The target is the chi subunit of DNA polymerase III from Gammaproteobacteria.

Target sequence: MAQINFYSLTQGDAESRLEVACRLAEKAFGLGHKIFIQVNDEQQRRQLDELLWLFKANSFIPHAIGNSGSELVEIDIKPSAVHQDVLINLSSGSCEQFQHYSRINEIVGPDKDSLDNGRRNYRFYKAQGFKPDTHKV

Starting nanobody, numbered sequentially along the chain rather than by an antibody scheme: QVQLVESGGGLVQAGDSLRLSCAASGRITSGANMGWFRQAPGKERERVASISSDGSVTDYADSVKGRFTISRDNAKRTLYLQMNTLKPEDTAVYYCAAAENRSHIYWGQGTQVTVSS

In silico complex, binder last:
């Protein structure tokens, strides 16, 4: 049964959400996990891709655009077609393929639309029988 | 604050070489990863090459492997891109980038590279 985490931002901007995603990806990558990062649109995908190339001190986080399983870290708008260990969700929708992951990390806030989407996704996972954890960041 | 200034762009013929430089000033440290990105007209910006803060690890886009070499001189706070065997599809504005505080990418203003057939 997947572990569901909500990382709630109370202030900051769009770059703050990307930083949280990169920090979670760095941690999970360092443990050897396969990670999918789901984004809303092409602009967010590009911004995250650029940041990941420069994010990790003294090294790089190898990653790919897409969901083919070619790299440990993959980024796309569309849901992953393969099993992975960790989902990092920057998109508005809940993960309906939750059986594909051992850990789901929802990044929410600080804006009202993101908080509303997060509340909806929280209710979705609760309805599936999960007990999500919440972290303020 | 960080300022990045590219130079060395220009108009060249296919098969020629160019060397781009990026001078970093302000509070950017030798601890920052850096990279070269490019944007062709009507296309999204794409990564060309990246280099770790101490220069020991490099990575290249497939389209430039074997032709381009990224390097840095931390004493001079300068990033370089040696571009050999240039092709018309290398035509773009080339940007220097650095990620200082792990949440922001600082960009230069760009330098135009135009490769004619």
């Amino acid at each position: 049964m997947a572990q569901i985490n909500f990382y709630s931002l109370t202030q900051g901007d769009a770059e703050s959400r990307l930083e949280v995603a990169c920090r979670l990806a760095e941690k999970a990558f360092g443990l050897g996990h396969k990670i999918f990062i789901q984004v809303n649109d092409e602009q967010q995908r590009r911004q995250l891709d650029e940041l990941l190339w420069l994010f990790k001190a003294n090294s790089f986080i190898p990653h790919a655009i897409g969901n083919s399983g070619s790299e440990l870290v993959e980024i796309d708008i569309k849901p992953s077609a393969v099993h992975q260990d960790v989902l990092i969700n920057l998109s508005s929708g809940s993960c309906e393929q939750f059986q594909h992951y051992s850990r789901i990390n929802e990044i929410v806030g600080p804006d009202k639309d993101s908080l509303d989407n997060g509340r909806r996704n929280y209710r979705f996972y609760k309805a599936q029988g999960f007990k999500p954890d919440t972290h303020k960041v | 604050q960080v300022q990045l200034v590219e130079s060395g762009g220009g108009l060249v013929q296919a098969g020629d070489s160019l060397r781009l430089s990026c001078a970093a000033s302000g509070r950017i440290t030798s601890g920052a990863n850096m990279g070269w990105f490019r944007q062709a007209p009507g296309k999204e910006r794409e990564r060309v090459a990246s280099i770790s803060s101490d220069g020991s690890v490099t990575d290249y886009a497939d389209s430039v492997k074997g032709r381009f070499t990224i390097s840095r001189d931390n004493a001079k706070r300068t990033l370089y891109l040696q571009m050999n065997t240039l092709k018309p599809e290398d035509t773009a504005v080339y940007y220097c980038a650095a990620a200082e505080n792990r949440s922001h990418i600082y960009w230069g203003q760009g330098t135009q590279v135009t490769v004619s057939s």

Nothing here has been tested experimentally, and all structures and effects on binding are computed predictions.

## Arginine in place of His104

The first variant puts arginine in place of His104, a residue in the binder's CDR3 that hydrogen-bonds to the target's Glu15. The modelled interface improves, and this variant becomes the template for further replacements.

Arg104 lies against Glu15 and forms salt bridges with the target's Asp13, Glu15 and Glu19. A long, positively charged side chain probably suits this acidic patch better than a shorter, largely neutral histidine. Nearby, the binder's Asn101 and Arg102 gain hydrogen bonds to the backbone of target Ala57 and Phe55, respectively, while its Ser103 loses contact with Glu19.

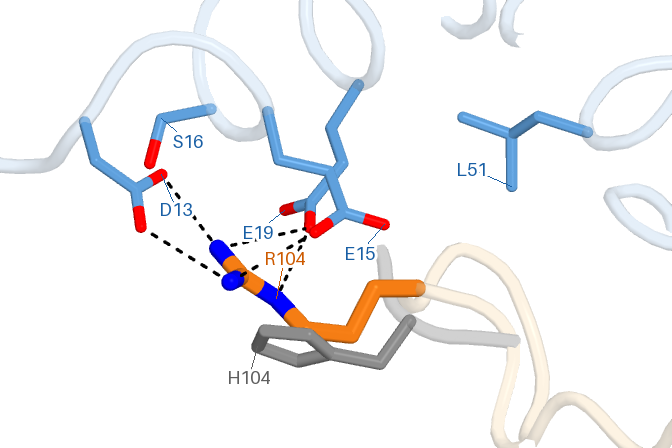
Arginine in place of His104 near the target's Asp13, Glu15 and Glu19, with the old side chain gray, the new one orange and target residues blue. These views use one predicted model apiece and draw its polar contacts as dashes; a bond that most other predictions lack is treated as absent in the text.

## Tyrosine in place of Arg102

Also in CDR3, tyrosine is tried in place of Arg102. The arginine rests against the target's Arg23 and Phe55, forms a salt bridge with Glu26 and shares a backbone hydrogen bond with Phe55. The replacement is predicted to destabilize the complex, so the template stands.

Tyr102 touches the same residues and hydrogen-bonds to Glu26, but the salt bridge and backbone bond are gone. In this pose, the ring's packing apparently does not make up for them.

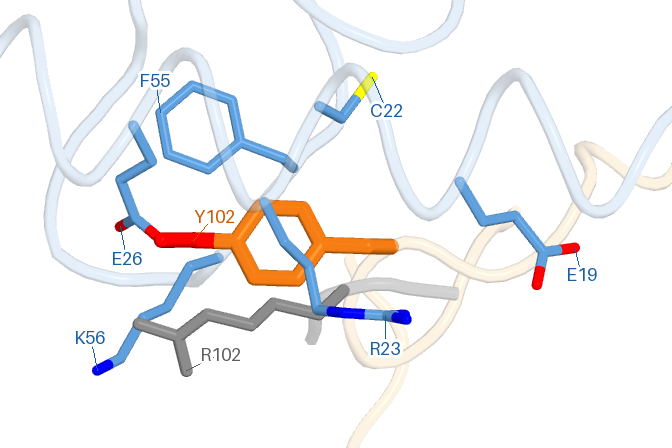
Tyrosine in place of Arg102, with target residues including Arg23, Glu26 and Phe55.

## Proline in place of Arg104

This variant carries proline in place of Arg104, the binder's link to the acidic Asp13, Glu15 and Glu19. The modelled interface deteriorates sharply, and arginine is retained.

Pro104 only grazes Glu15. The binder's Asn101 also loses its hold on target Ala57, and Arg102 gives up its salt bridge with Glu26 while sitting close to the like-charged Arg23. Proline removes both charge and reach, and its constrained backbone may disturb the rest of the loop.

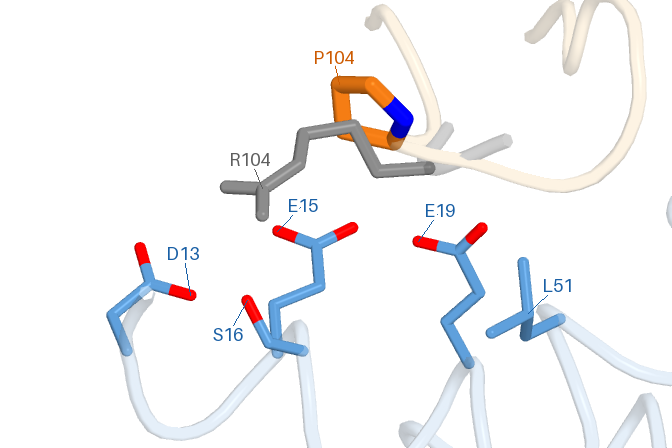
Proline in place of Arg104 beside the target's Asp13, Glu15 and Glu19.

## Glutamate in place of Ser52

In CDR2, glutamate is introduced in place of Ser52, which lies against the target's Asn58. The change is predicted to destabilize the complex severely and is discarded.

The variant cannot be placed on the target with confidence, so there are no new contacts to interpret. A longer, charged side chain may simply be hard to accommodate where serine fits.

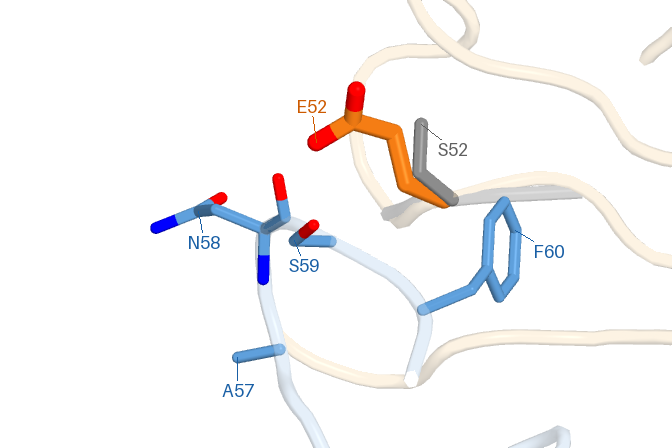
Glutamate in place of the binder's Ser52 near the target's Ala57, Asn58, Ser59 and Phe60.

## Asparagine in place of Asp54

Next comes asparagine in place of the binder's Asp54, a CDR2 residue in marginal contact with target Asn58. The modelled interface deteriorates, and the template keeps its aspartate.

Asn54 touches Asn58 just as lightly, so the local contacts do not explain the result. The losses appear in CDR3, where Asn101 parts from target Ala57 and Arg102 loses its backbone bond to Phe55.

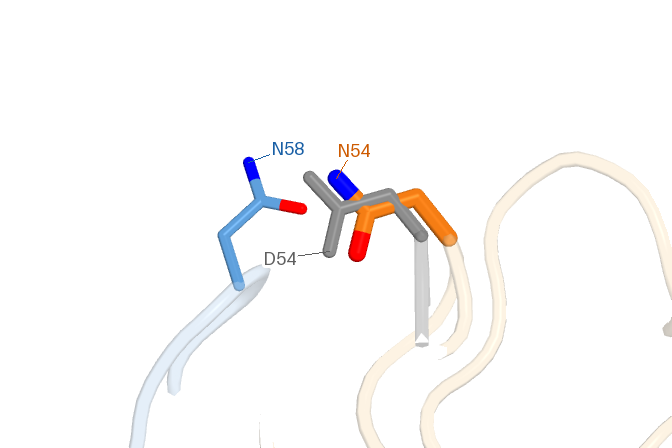
Asparagine in place of the binder's Asp54 next to the target's Asn58.

## Phenylalanine in place of Ile105

Here phenylalanine stands in place of Ile105, a CDR3 residue nestled against the target's Glu50, Leu51 and Leu54. Destabilization of the complex is predicted, and the replacement is not carried forward.

Phe105 keeps those neighbours and adds a hydrogen bond from its backbone to Glu15, while the binder's Asn33 gains one to the backbone of target Ser59. However, Asn101 loses target Ala57, and the backbone bond between Arg102 and Phe55 breaks. The larger ring may fit this hydrophobic spot only by displacing the preceding part of the loop.

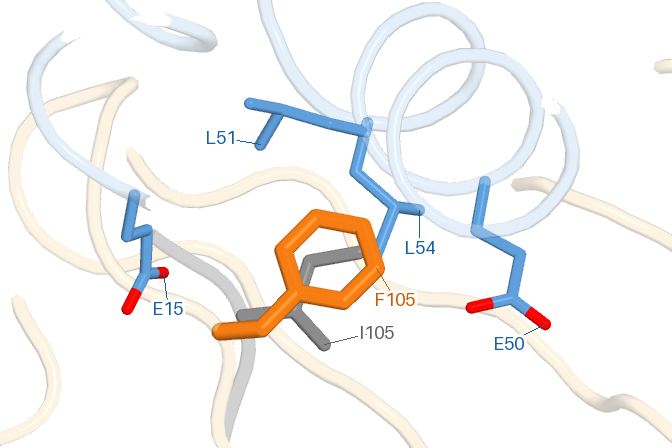
Phenylalanine in place of Ile105 among the target's Glu15, Glu50, Leu51 and Leu54.

## Tyrosine in place of Ser50

The binder's Ser50, in CDR2, sits against the target's Phe60. With tyrosine in place of Ser50, the modelled interface deteriorates greatly, and the template is unchanged.

No reliable pose emerges. A plausible inference is that the space here is too tight for an aromatic ring.

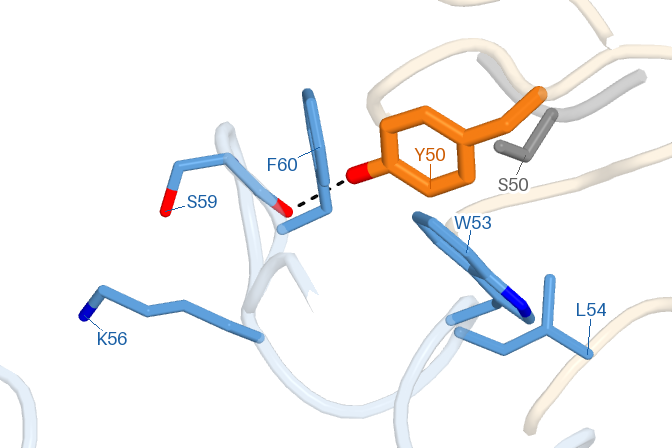
Tyrosine in place of the binder's Ser50, with target residues including Trp53, Leu54 and Phe60.

## Aspartate in place of Arg102

Aspartate in place of Arg102 reverses the charge of a binder residue that pairs with the target's Glu26 and contacts Arg23 and Phe55. It is predicted to destabilize the complex strongly and is set aside.

Asp102 merely brushes Glu19 and Arg23. The binder's Asn101 loses target Ala57, and Asn33 trades a hydrogen bond to the backbone of target Leu54 for one to Ser59. Aspartate is probably too short to cover Phe55, and its charge is ill suited to a site flanked by glutamates.

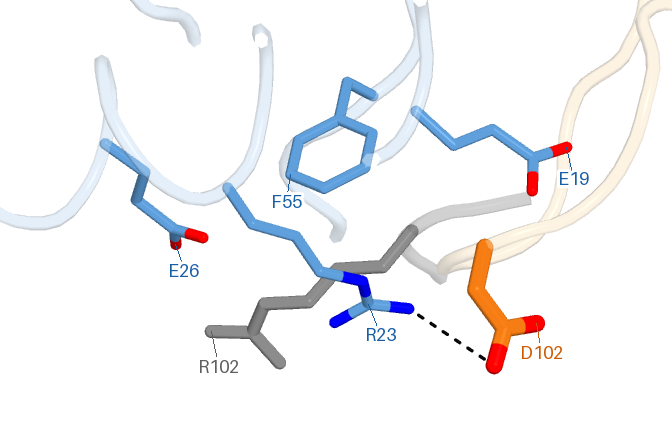
Aspartate in place of Arg102 near the target's Glu19, Arg23, Glu26 and Phe55.

## Valine in place of Asp59

This variant has valine in place of Asp59, a CDR2 residue that touches the target's Phe60 in the template. The modelled interface deteriorates markedly, so aspartate stays.

The binder's position becomes uncertain, leaving no contacts to explain the result. An aromatic neighbour is evidently not enough to make valine suitable here.

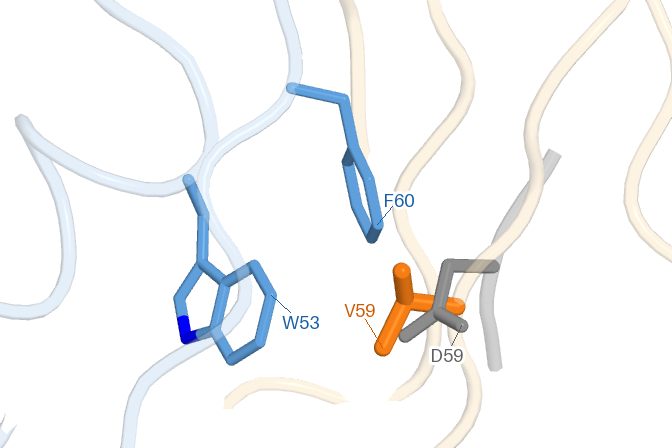
Valine in place of the binder's Asp59 beside the target's Trp53 and Phe60.

## Isoleucine in place of Ala97

At the base of CDR3, isoleucine is put in place of Ala97, which only just reaches the target's Leu54. A large destabilization of the complex is predicted, and the variant is dropped.

No dependable binding arrangement is found. This position typically lies close to the nanobody's core, so a bulky, branched residue may disturb the footing of the loop.

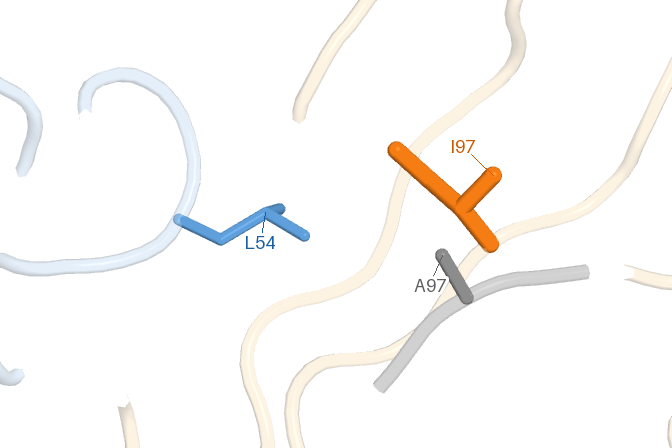
Isoleucine in place of Ala97 near the target's Leu54.

## Phenylalanine in place of Ser50

Phenylalanine in place of the binder's Ser50 sets a nonpolar ring where serine meets target Phe60. The modelled interface deteriorates substantially, and the template stands.

Phe50 contacts the target's Trp53, Leu54 and Phe60, and the binder's Phe37 also reaches Leu54. Yet Arg104 loses its salt bridge with Glu19, Asn101 no longer rests against target Ala57, and Arg102 sits near the like-charged Arg23. Together with the tyrosine result, this suggests that bulk here compromises the fit elsewhere, whatever it gains locally.

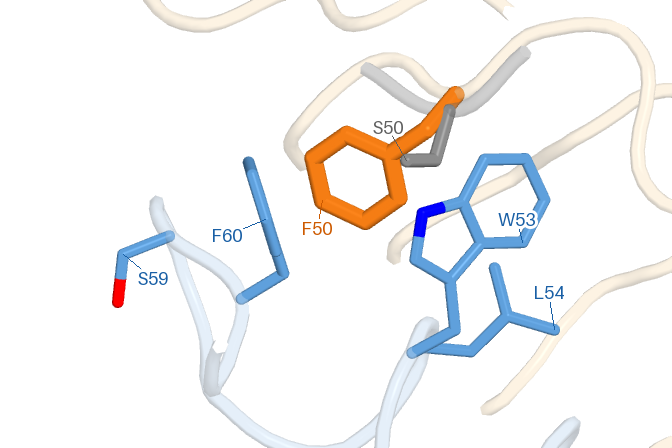
Phenylalanine in place of the binder's Ser50 among the target's Trp53, Leu54, Ser59 and Phe60.

## Alanine in place of Ser50

Alanine in place of Ser50 removes the hydroxyl from the same binder residue facing target Phe60. This is predicted to stabilize the complex, and the variant, carrying Ala50 and Arg104, becomes the template.

Ala50 preserves the contact with Phe60, and the binder's Asp59 now rests against target Trp53. The site appears to favor a residue that is both small and nonpolar: alanine avoids burying a hydroxyl without adding the bulk of a ring.

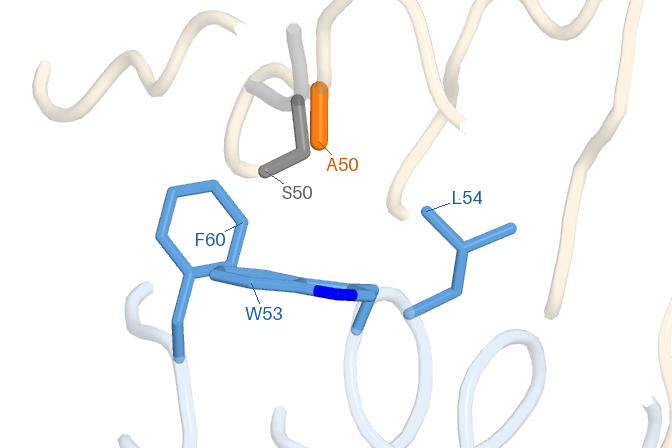
Alanine in place of the binder's Ser50 beside the target's Trp53, Leu54 and Phe60.

## Replacements at positions 33, 54 and 102

This variant combines lysine in place of Asn33, glutamine in place of Asp54 and glutamate in place of Arg102. In the template, Asn33 of CDR1 lies against target Leu54 and hydrogen-bonds to the backbone of Leu54 and Lys56, while the backbone of binder Asp54 bonds to Asn58. Arg102 pairs with Glu26, rests on Phe55 and makes backbone hydrogen bonds with Arg23 and Phe55. The modelled interface deteriorates severely, and none of the replacements is kept.

The binder shifts. Lys33 forms a salt bridge with target Asp49 and touches Trp53, but neither Gln54 nor Glu102 holds a consistent contact. Asn101 loses target Ala57, and Arg104 its salt bridge with Glu15. The result agrees with the earlier cost of an acid at position 102, although no single replacement can be blamed.

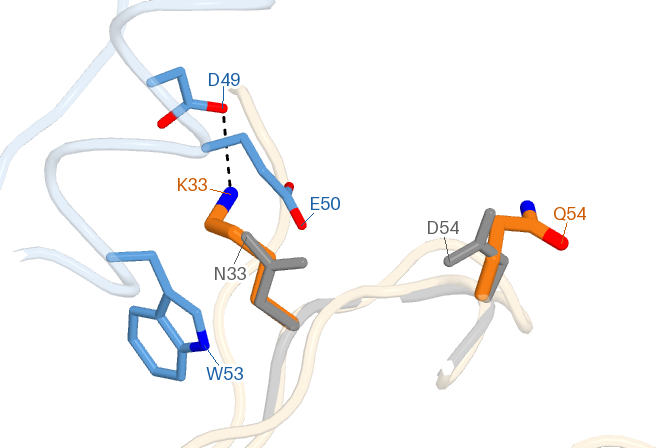
Lysine in place of Asn33 and glutamine in place of Asp54, with the target's Asp49, Glu50 and Trp53 and the old binder superimposed on the new pose.

## Tyrosine in place of Arg102, with Ala50 present

Tyrosine in place of Arg102 is now tried on the Ala50 template, where the arginine engages the target's Arg23, Glu26 and Phe55. It is predicted to destabilize the complex greatly, and arginine remains.

Tyr102 lies against Arg23 and Phe55 but makes neither the backbone bonds nor any contact with Glu26. As a lone replacement, tyrosine again seems to surrender polar anchors without finding enough new packing.

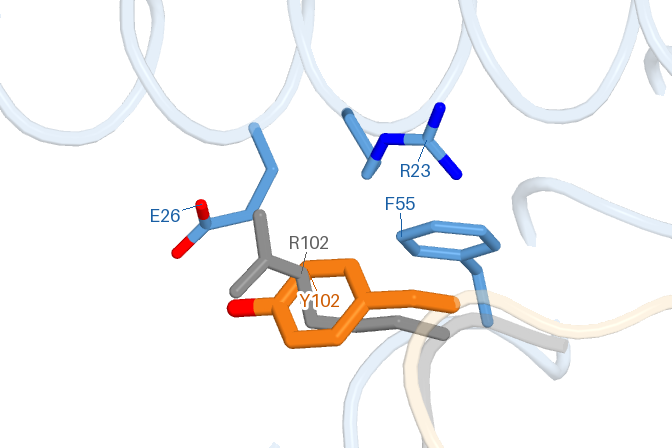
Tyrosine in place of Arg102 near the target's Arg23, Glu26 and Phe55.

## Glutamate in place of Ile105

Glutamate in place of Ile105 brings a charge to the binder position that contacts target Glu50, Leu51 and Leu54. The modelled interface deteriorates steeply, leaving the template as it is.

The variant has no trustworthy pose. A carboxylate would probably be poorly solvated against the leucines and repelled by Glu50.

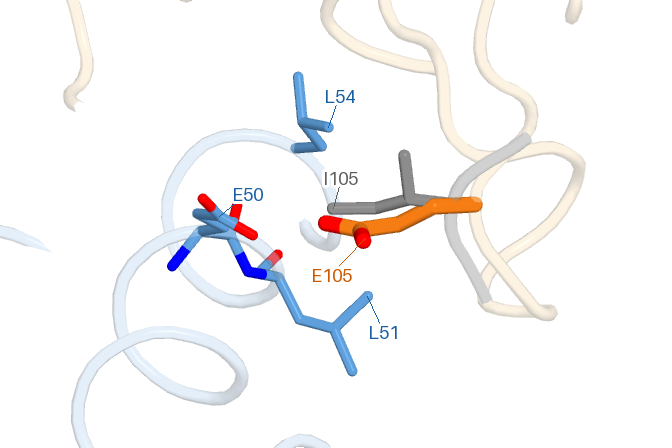
Glutamate in place of Ile105 beside the target's Glu50, Leu51 and Leu54.

## Replacements at positions 33, 102 and 103

Here the binder receives valine in place of Asn33, tyrosine in place of Arg102 and arginine in place of Ser103. Asn33 bonds to the backbone of target Leu54 and Lys56, Arg102 engages Arg23, Glu26 and Phe55, and Ser103 only skims Glu19, Leu51 and Phe55. Together the replacements are predicted to stabilize the complex, and all are adopted.

The pose shifts. Val33 lies against the target's Leu54, Phe55 and Asn58, while Tyr102 settles among Glu19, Cys22, Glu26, Leu51, Leu52 and Phe55. Arg103 forms a salt bridge with Asp13, hydrogen-bonds to Ser16 and rests on Glu19. Elsewhere, the binder's Arg47 pairs with target Asp49, and Phe37 and Ala50 meet Trp53. Ala50 leaves Phe60, Ser52 leaves Asn58, and Asp59 no longer packs against Trp53.

The new pose may give tyrosine a more hydrophobic seat than it found alone. Since valine and arginine were never tried separately, the credit belongs to the combination.

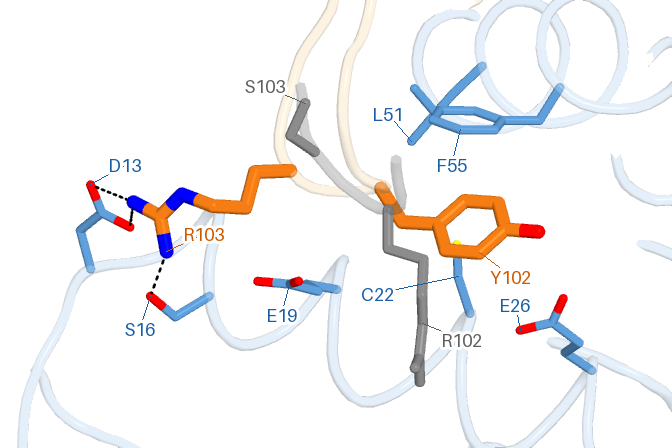
Tyrosine in place of Arg102 and arginine in place of Ser103, with target residues including Asp13, Ser16, Cys22 and Phe55 and the old binder superimposed on the new pose.

## What the predictions favor

This last variant is the best overall. It differs from the start at Val33, Ala50, Tyr102, Arg103 and Arg104, and its interface is confidently modelled and greatly improved.

Final sequence: QVQLVESGGGLVQAGDSLRLSCAASGRITSGAVMGWFRQAPGKERERVAAISSDGSVTDYADSVKGRFTISRDNAKRTLYLQMNTLKPEDTAVYYCAAAENYRRIYWGQGTQVTVSS

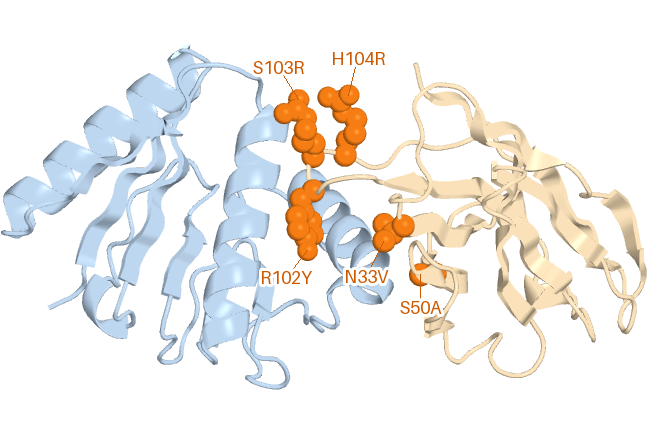
The whole final complex, with the target pale blue, the binder pale orange and side chains that differ from the start shown as orange spheres.

The predictions favor positive charge facing the target's Asp13, Glu15 and Glu19, supplied by binder Arg103 and Arg104. The framework's Arg45 and Arg47 similarly meet the target's Glu50 and Asp49. The target's hydrophobic surface of Leu51, Trp53, Leu54 and Phe55 is best matched by nonpolar residues of suitable size, including isoleucine at binder position 105, alanine at 50 and, within the final combination, valine at 33. Position 102 depends on context: arginine is preferred in the earlier pose, and tyrosine only alongside Val33 and Arg103.

The predictions argue against acidic residues at binder positions 52, 102 and 105, aromatic rings at 50 and 105, proline at 104 and isoleucine at 97. They also favor keeping Asp54 and Asp59, the latter pairing with target Lys56 in the final model. Added local contacts are not enough, since several variants gain them while losing the fit of CDR3.